The target is a response regulator from Mesorhizobium sp., possibly one domain of the full protein.

Target sequence: MSNHTSIAILEDEAFIALDLEESLRDAGFKIAGVFSSCAAALVWLKDNSPNVVVMDIELADGDCADIATLLHARDIPFVVHSASFANSGFHDPIFLHGTWVAKPGSPSDLRNAIHTSLATANDDDVSRPAKAQAGKAS

Starting binder sequence: MSEEELEEALEQFEAFLEGRPQPVPDRPPSPSEREARYKVYAPLDSPEGRRLLREDREGFREEYRRRMREALQ

This is the structural model for those sequences.
């Protein structure tokens, strides 16, 4: 049995966090942590390095731009799981370095976004804006 | 669900609501436990539930246990 891709989840709505955890485990991923605040995630990331982070833009203690900045600096890919569109105008540009999935994302949408994030072979300059997928209606 | 598993789930949920770090669970919940958690989270992940947790932690814990046991019937 080889190692599974480890995922940290940043989400402050309990239903969404539970659904993400279960859907991603069912898809074969290892859940390394689930965090409802940016502060808790920052503490954990000091000593831990997941393969991918699935994150909301805002958590209970505010905007997680600092998390996204840290992840980008450490070359840890991330998926932005948001009800907002990438071009809504209120997001730190750092979030555009992530792969965007609209809430609610189907398990296949999340799995595909995680694989896209890990693959990042098509570098940030050319592919990122085209791969940002704003939330869709229902 | 054993009493130990119930207490672990309760601690995880408390930490989540308070924005504290929590350990990764060693055991994934069973399908019935997963469904029960949804039924318990709805009333407790609310302004009223969060106020109860802040003001009467043991009352919050008793309400969680009551709802979880009921949902698992």

Everything here is computed, not measured: the structures are models, and a structure prediction model's judgement of the interface, not an assay, decides whether each variant counts as better or worse.

Is F to L at position 16 harmful or helpful? Harmful, apparently, and by a large margin. F16 sits in the binder's first helix, where its side chain packs against the target's E11, D12, E13, A14, A17, V34 and S36, and its own backbone hydrogen-bonds to S36. With L16 the model no longer settles on a pose, so there are no new contacts to compare. Leucine is greasy too, so the likely loss is the size and flatness of the aromatic ring. F16 stays.

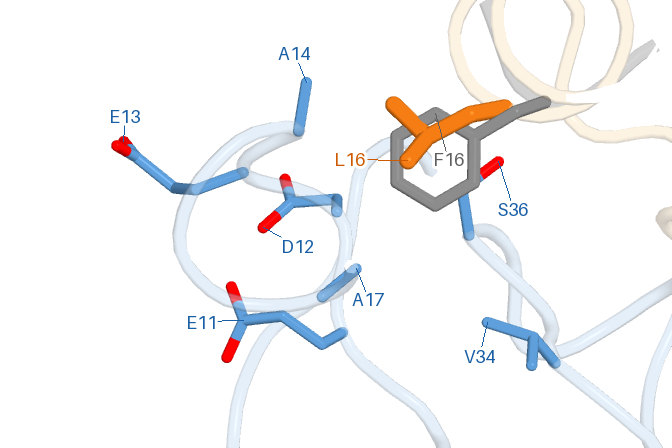
Close-up of F to L at position 16, with the old side chain in gray, the new one in orange and target residues E11, D12, E13, A14, A17, V34 and S36 in blue. The close-ups each come from a single predicted structure, whose polar contacts are dashed; only those that persist from model to model count as bonds in the text.

Tell me what F to Q at position 16, R to Q at position 34 and Y to W at position 38 together do to affinity for the target. They lower it, the model predicts, and severely. Besides F16's broad packing, the binder stands to lose two contacts from its second helix: R34 forms salt bridges with the target's E22 and D26, and Y38 packs on F15, L18 and D19 while hydrogen-bonding to D19. The variant has no reliable pose. Glutamine is polar and lacks a ring, so it probably suits the F16 site poorly, but the three substitutions cannot be separated here. The best design so far is still the starting one.

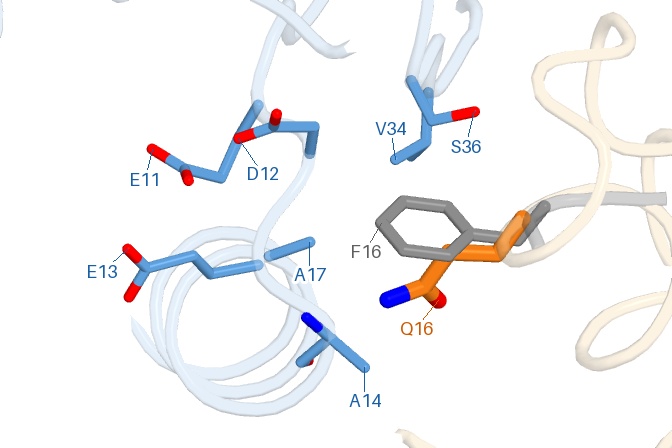
Close-up of F to Q at position 16, laid onto the earlier design's pose, with target residues E11, D12, E13, A14, A17, V34 and S36.

If we swap in the variant with F to I at position 13, V to R at position 24 and P to N at position 28, does the binder hold onto the target any differently? Yes, it is predicted to lose hold badly. F13, in the first helix, only grazes the target's A14, and P28, in the loop between the helices, only grazes R25. V24, in the same loop, does more, packing on I31 and G33. The model cannot place the variant with confidence. A charged arginine is an unlikely match for V24's nonpolar surroundings, though the blame may be shared. All three original residues remain.

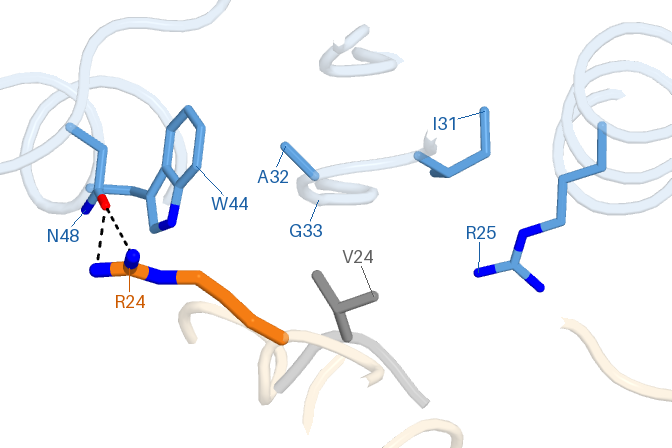
Close-up of V to R at position 24, with target residues R25, I31, A32, G33, W44 and N48.

Is Q to R at position 12 harmful or helpful? Helpful, apparently. Q12, in the first helix, has no lasting contact with the target, while R12 forms a salt bridge with the target's E21. The natural inference is that a positive charge is useful beside this acidic residue. The best design so far now carries R12.

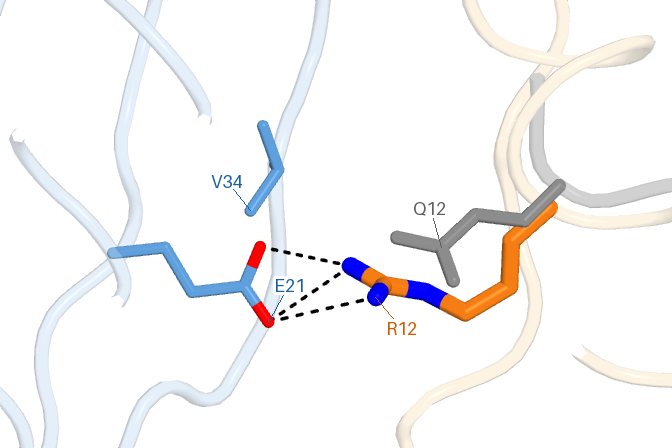
Close-up of Q to R at position 12, with target residues E21 and V34.

Tell me what R to W at position 12, R to F at position 34, Y to F at position 41 and D to H at position 45 together do to affinity for the target. They lower it greatly, by the model's estimate. In the best design so far, R12 pairs with the target's E21 and R34 with E22 and D26. Y41, in the second helix, packs on A14 and L18, and D45, in the loop just after it, packs on A14 while its side chain hydrogen-bonds to A14's backbone. No dependable pose survives. Two of the substitutions remove positive charges that face acidic residues, which may contribute, but nothing isolates any of the four. R12, R34, Y41 and D45 are kept.

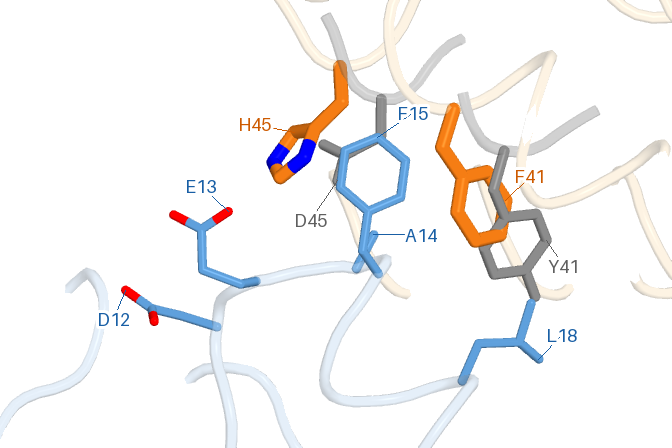
Close-up of Y to F at position 41 and D to H at position 45, with target residues D12, E13, A14, F15 and L18.

If we swap in the variant with R to Q at position 20, does the binder hold onto the target any differently? Yes, it loses some hold, according to the prediction. R20 lies in the loop after the first helix, at the fringe of the interface, and makes only slight contact with the target's A40. Q20 touches A40 just as lightly, so the contacts do not explain the decline. R20 stays.

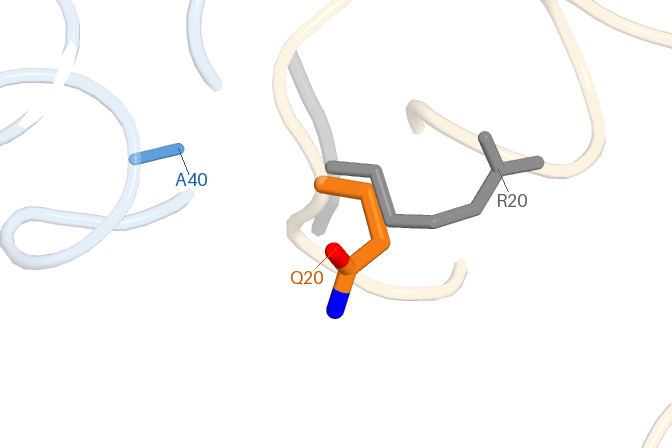
Close-up of R to Q at position 20, with target residue A40.

Is the combination of R to K at position 37, Y to P at position 38 and D to F at position 45 harmful or helpful? Harmful, apparently, and strongly so. R37, in the second helix, packs on the target's L18 and forms salt bridges with E21 and E22, although it also lies near the like-charged R25. Its neighbor Y38 packs on F15 and L18 and hydrogen-bonds to D19, and D45 holds A14's backbone. The model finds no trustworthy pose for the variant. Phenylalanine's side chain cannot make D45's hydrogen bond, which is one plausible cost among three substitutions. None is carried forward.

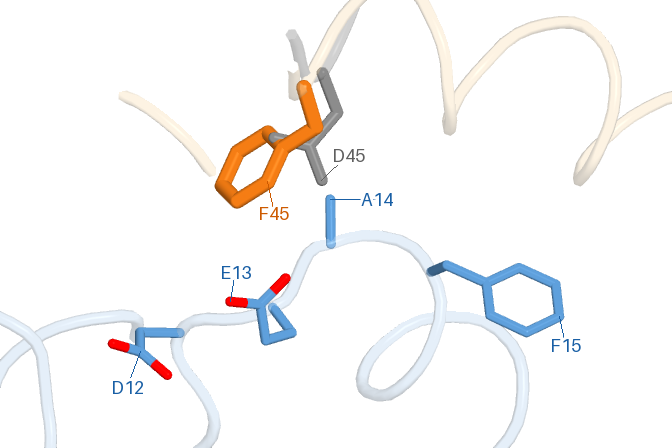
Close-up of D to F at position 45, with target residues D12, E13, A14 and F15.

Tell me what Q to Y at position 22 does to affinity for the target. It lowers it, the model predicts. Q22 sits in the loop between the helices, where its side chain hydrogen-bonds to the backbone of the target's V34 and also packs on that residue. Y22 keeps the packing but not the hydrogen bond. Elsewhere, R37 loses its salt bridges with E21 and E22, while the binder's P29 gains packing on E22. The lost polar contacts probably outweigh that gain. Q22 is retained.

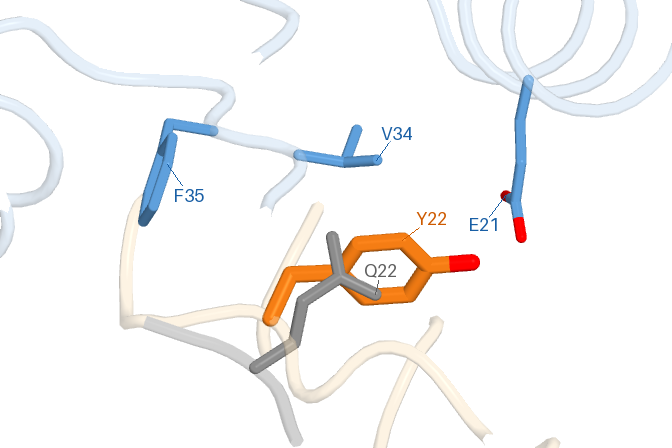
Close-up of Q to Y at position 22, with target residues E21, V34 and F35.

If we swap in the variant with S to A at position 32, R to V at position 34 and P to A at position 43, does the binder hold onto the target any differently? Yes, it holds on better in the prediction. All three positions are in the second helix, but neither 32 nor 43 has a steady target contact before or after. R34 gives up its salt bridges with the target's E22 and D26, while V34 still packs on E22. The contacts alone do not explain the gain, and it cannot be assigned to one substitution. What they do show is that those salt bridges are dispensable in this combination. A32, V34 and A43 join R12 in the best design so far.

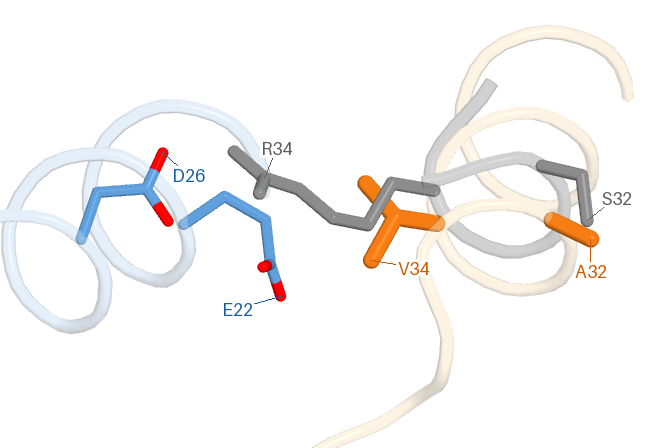
Close-up of R to V at position 34 and S to A at position 32, with target residues E22 and D26.

Is F to V at position 16 harmful or helpful? Harmful, apparently, and heavily. The binder's F16 is still packed among E11, D12, E13, A14, A17, V34 and S36 of the target. V16 leaves the model without a firm pose. Valine is nonpolar but much smaller than phenylalanine and has no ring, so it probably fills this site too poorly. F16 remains.

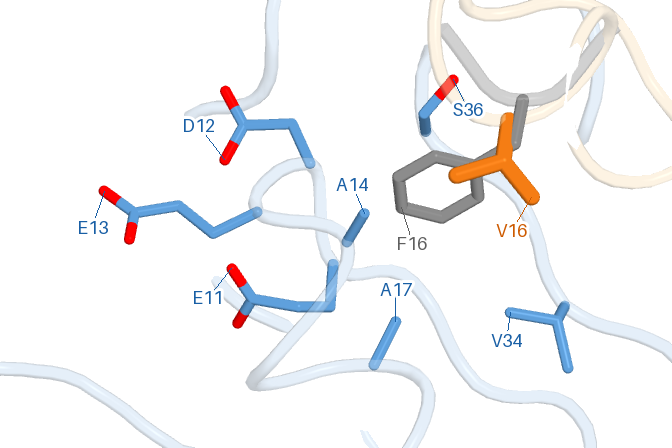
Close-up of F to V at position 16, laid onto the earlier design's pose, with target residues E11, D12, E13, A14, A17, V34 and S36.

Tell me what Y to V at position 41 does to affinity for the target. It raises it, by prediction. Y41 packs on the target's A14 and L18, whereas V41 packs on A14 and F15. The other changes look unfavorable: Q22 loses its hydrogen bond to V34's backbone, and R37 comes close to the like-charged R25. The contact list therefore gives no clear reason for the improvement. V41 enters the best design so far.

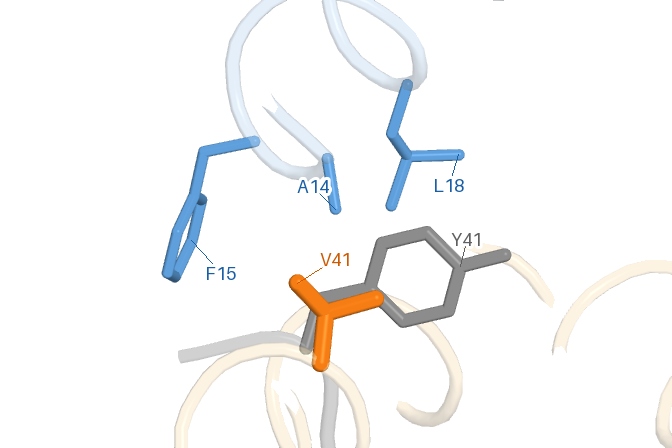
Close-up of Y to V at position 41, with target residues A14, F15 and L18.

If we swap in the variant with F to L at position 16, R to M at position 20, D to N at position 26 and Y to K at position 38, does the binder hold onto the target any differently? Yes, it loses hold dramatically in the model. F16 and Y38 are both aromatic packing residues, R20 skims the target's A40, and the binder's D26, in the loop, forms a salt bridge with the target's K30. The variant yields no pose worth reading. F to L at position 16 was already severely damaging alone in the starting design, so it could account for much of this, leaving the other three unresolved. All four substitutions are dropped.

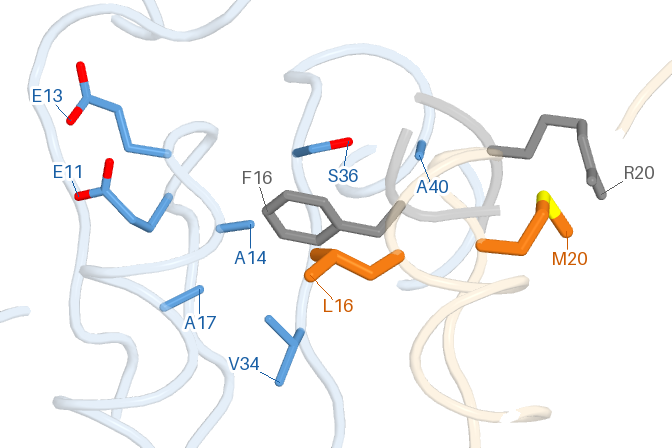
Close-up of F to L at position 16 and R to M at position 20, with target residues E11, E13, A14, A17, V34, S36 and A40.

Is F to K at position 16 harmful or helpful? Harmful, apparently, and to a large degree. The acidic neighbors E11, D12 and E13 might seem to invite a positive charge, yet with K16 the model loses its confident pose. Attraction to those acids evidently does not replace what the aromatic ring provides against A14, A17 and V34. F16 stays in place.

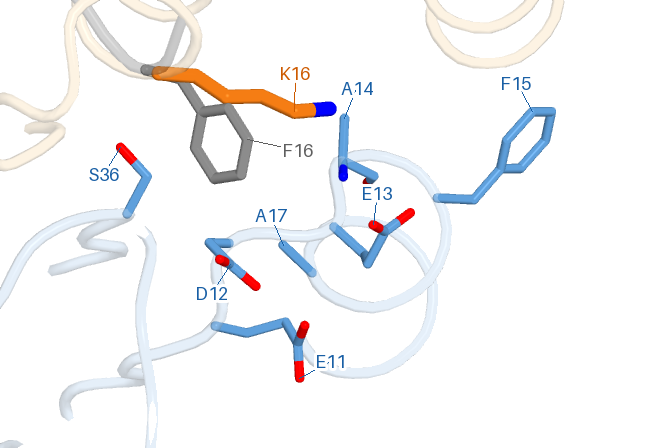
Close-up of F to K at position 16, laid onto the earlier design's pose, with target residues E11, D12, E13, A14, F15, A17 and S36.

Tell me what Y to F at position 38 does to affinity for the target. It raises it, the model estimates. Y38 packs on the target's F15, L18 and D19 and hydrogen-bonds to D19. F38 keeps all the packing and gives up the hydrogen bond, and R37 no longer sits close to R25. The ring's packing seems to matter more here than the hydroxyl. F38 is now part of the best design so far.

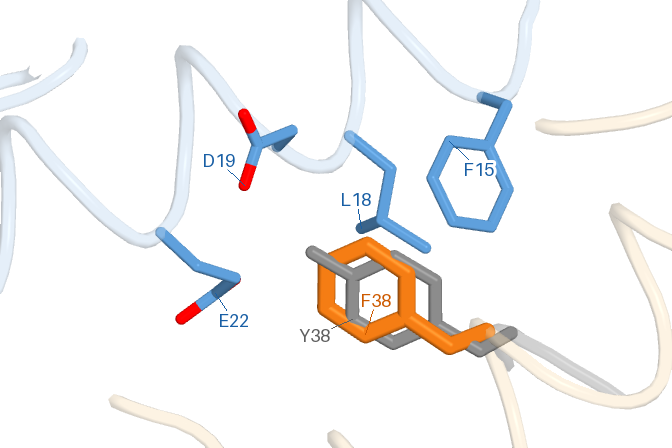
Close-up of Y to F at position 38, with target residues F15, L18, D19 and E22.

If we swap in the variant with R to K at position 12, F to H at position 38, V to M at position 41 and D to V at position 45, does the binder hold onto the target any differently? Yes, its predicted hold weakens drastically. The contacts at stake are R12's salt bridge with E21, F38's packing on F15, L18 and D19, V41's packing on A14 and F15, and D45's hydrogen bond to A14's backbone. No pose can be trusted afterward. Valine's side chain cannot make D45's hydrogen bond, a possible factor, but the result belongs to the set. The earlier residues are kept.

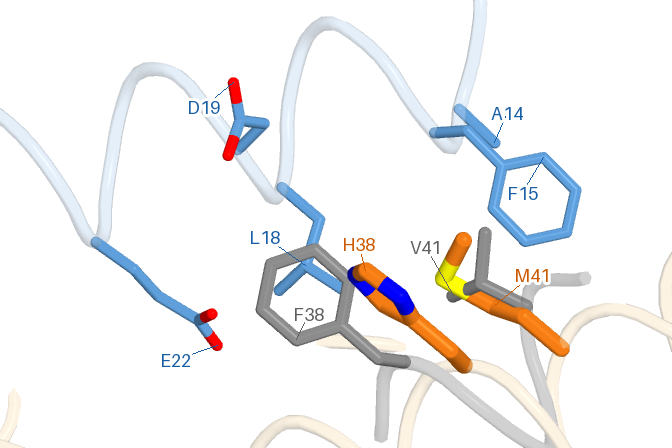
Close-up of F to H at position 38 and V to M at position 41, with target residues A14, F15, L18, D19 and E22.

Is V to Y at position 41 harmful or helpful? Harmful, apparently. This restores the starting residue, now beside F38. Packing moves from the target's A14 and F15 back to A14 and L18. The contacts merely trade one neighbor for another, so they do not say why the prediction worsens. V41 stays.

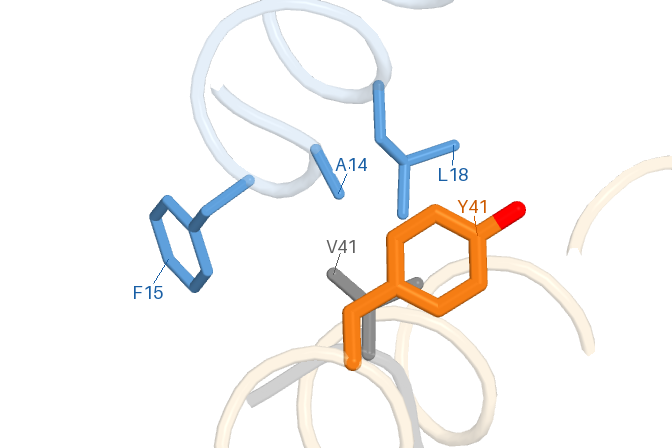
Close-up of V to Y at position 41, with target residues A14, F15 and L18.

Tell me what Q to Y at position 22, R to K at position 37, F to Y at position 38 and V to Y at position 41 together do to affinity for the target. They raise it, according to the model. Y22 loses Q22's hydrogen bond to V34's backbone and has no steady contact of its own. K37 still packs on L18 but drops the salt bridges with E21 and E22. Y38 keeps its packing and regains the hydrogen bond to D19, while Y41 packs on A14 and L18. Elsewhere, P21 gains packing on F35 and P29 loses its packing on R25. Y22 and Y41 each score worse when introduced alone in earlier backgrounds, so the benefit seems to depend on the combination, and no single substitution earns the credit. All four are carried forward.

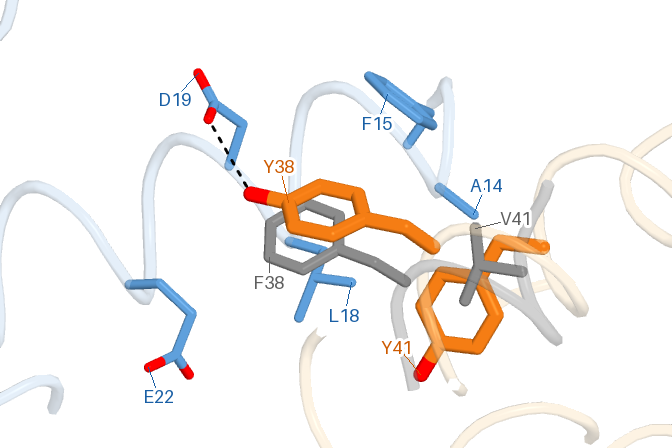
Close-up of F to Y at position 38 and V to Y at position 41, with target residues A14, F15, L18, D19 and E22.

This last variant is the overall best, predicted to be far better than the starting design.

Final binder sequence: MSEEELEEALERFEAFLEGRPYPVPDRPPSPAEVEAKYKVYAALDSPEGRRLLREDREGFREEYRRRMREALQ

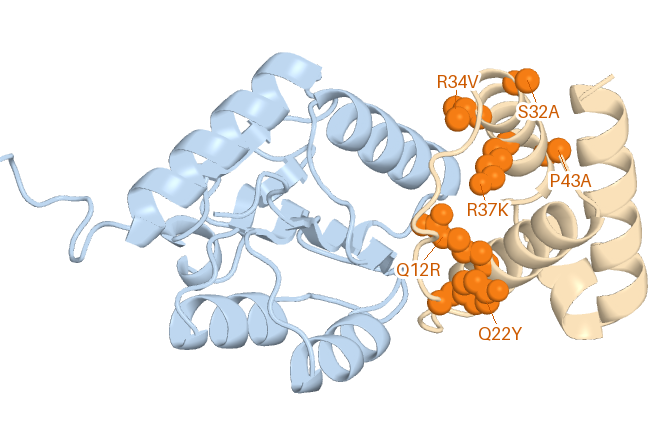
The whole final complex, with the target in pale blue, the binder in pale orange and the side chains that differ from the start as orange spheres.

What does this target want from a binder? Above all, the predictions favor phenylalanine at position 16, against A14, A17, V34 and the nearby acidic residues: leucine, valine and lysine each fail badly there as single substitutions. Position 38 favors an aromatic side chain over F15 and L18. Both tyrosine and phenylalanine work, so the hydrogen bond to D19 looks optional; tryptophan, proline, lysine and histidine appear only in failed combinations, which makes them doubtful rather than excluded.

Arginine at position 12 is favored opposite E21. Aspartate at position 45 is worth keeping for its hold on A14's backbone, although its replacements were never tested alone. Position 24 probably wants a small nonpolar residue near G33, and arginine at position 20 is better left alone, for reasons the contacts do not reveal.

Other positions depend on their surroundings. Valine at position 34 is acceptable despite losing two salt bridges, and position 37 can carry lysine in the final combination. Positions 22 and 41 change their preference with the background, so they are best tested together with their neighbors. The main things to avoid are shrinking or charging position 16, and assuming that every added polar contact improves the prediction.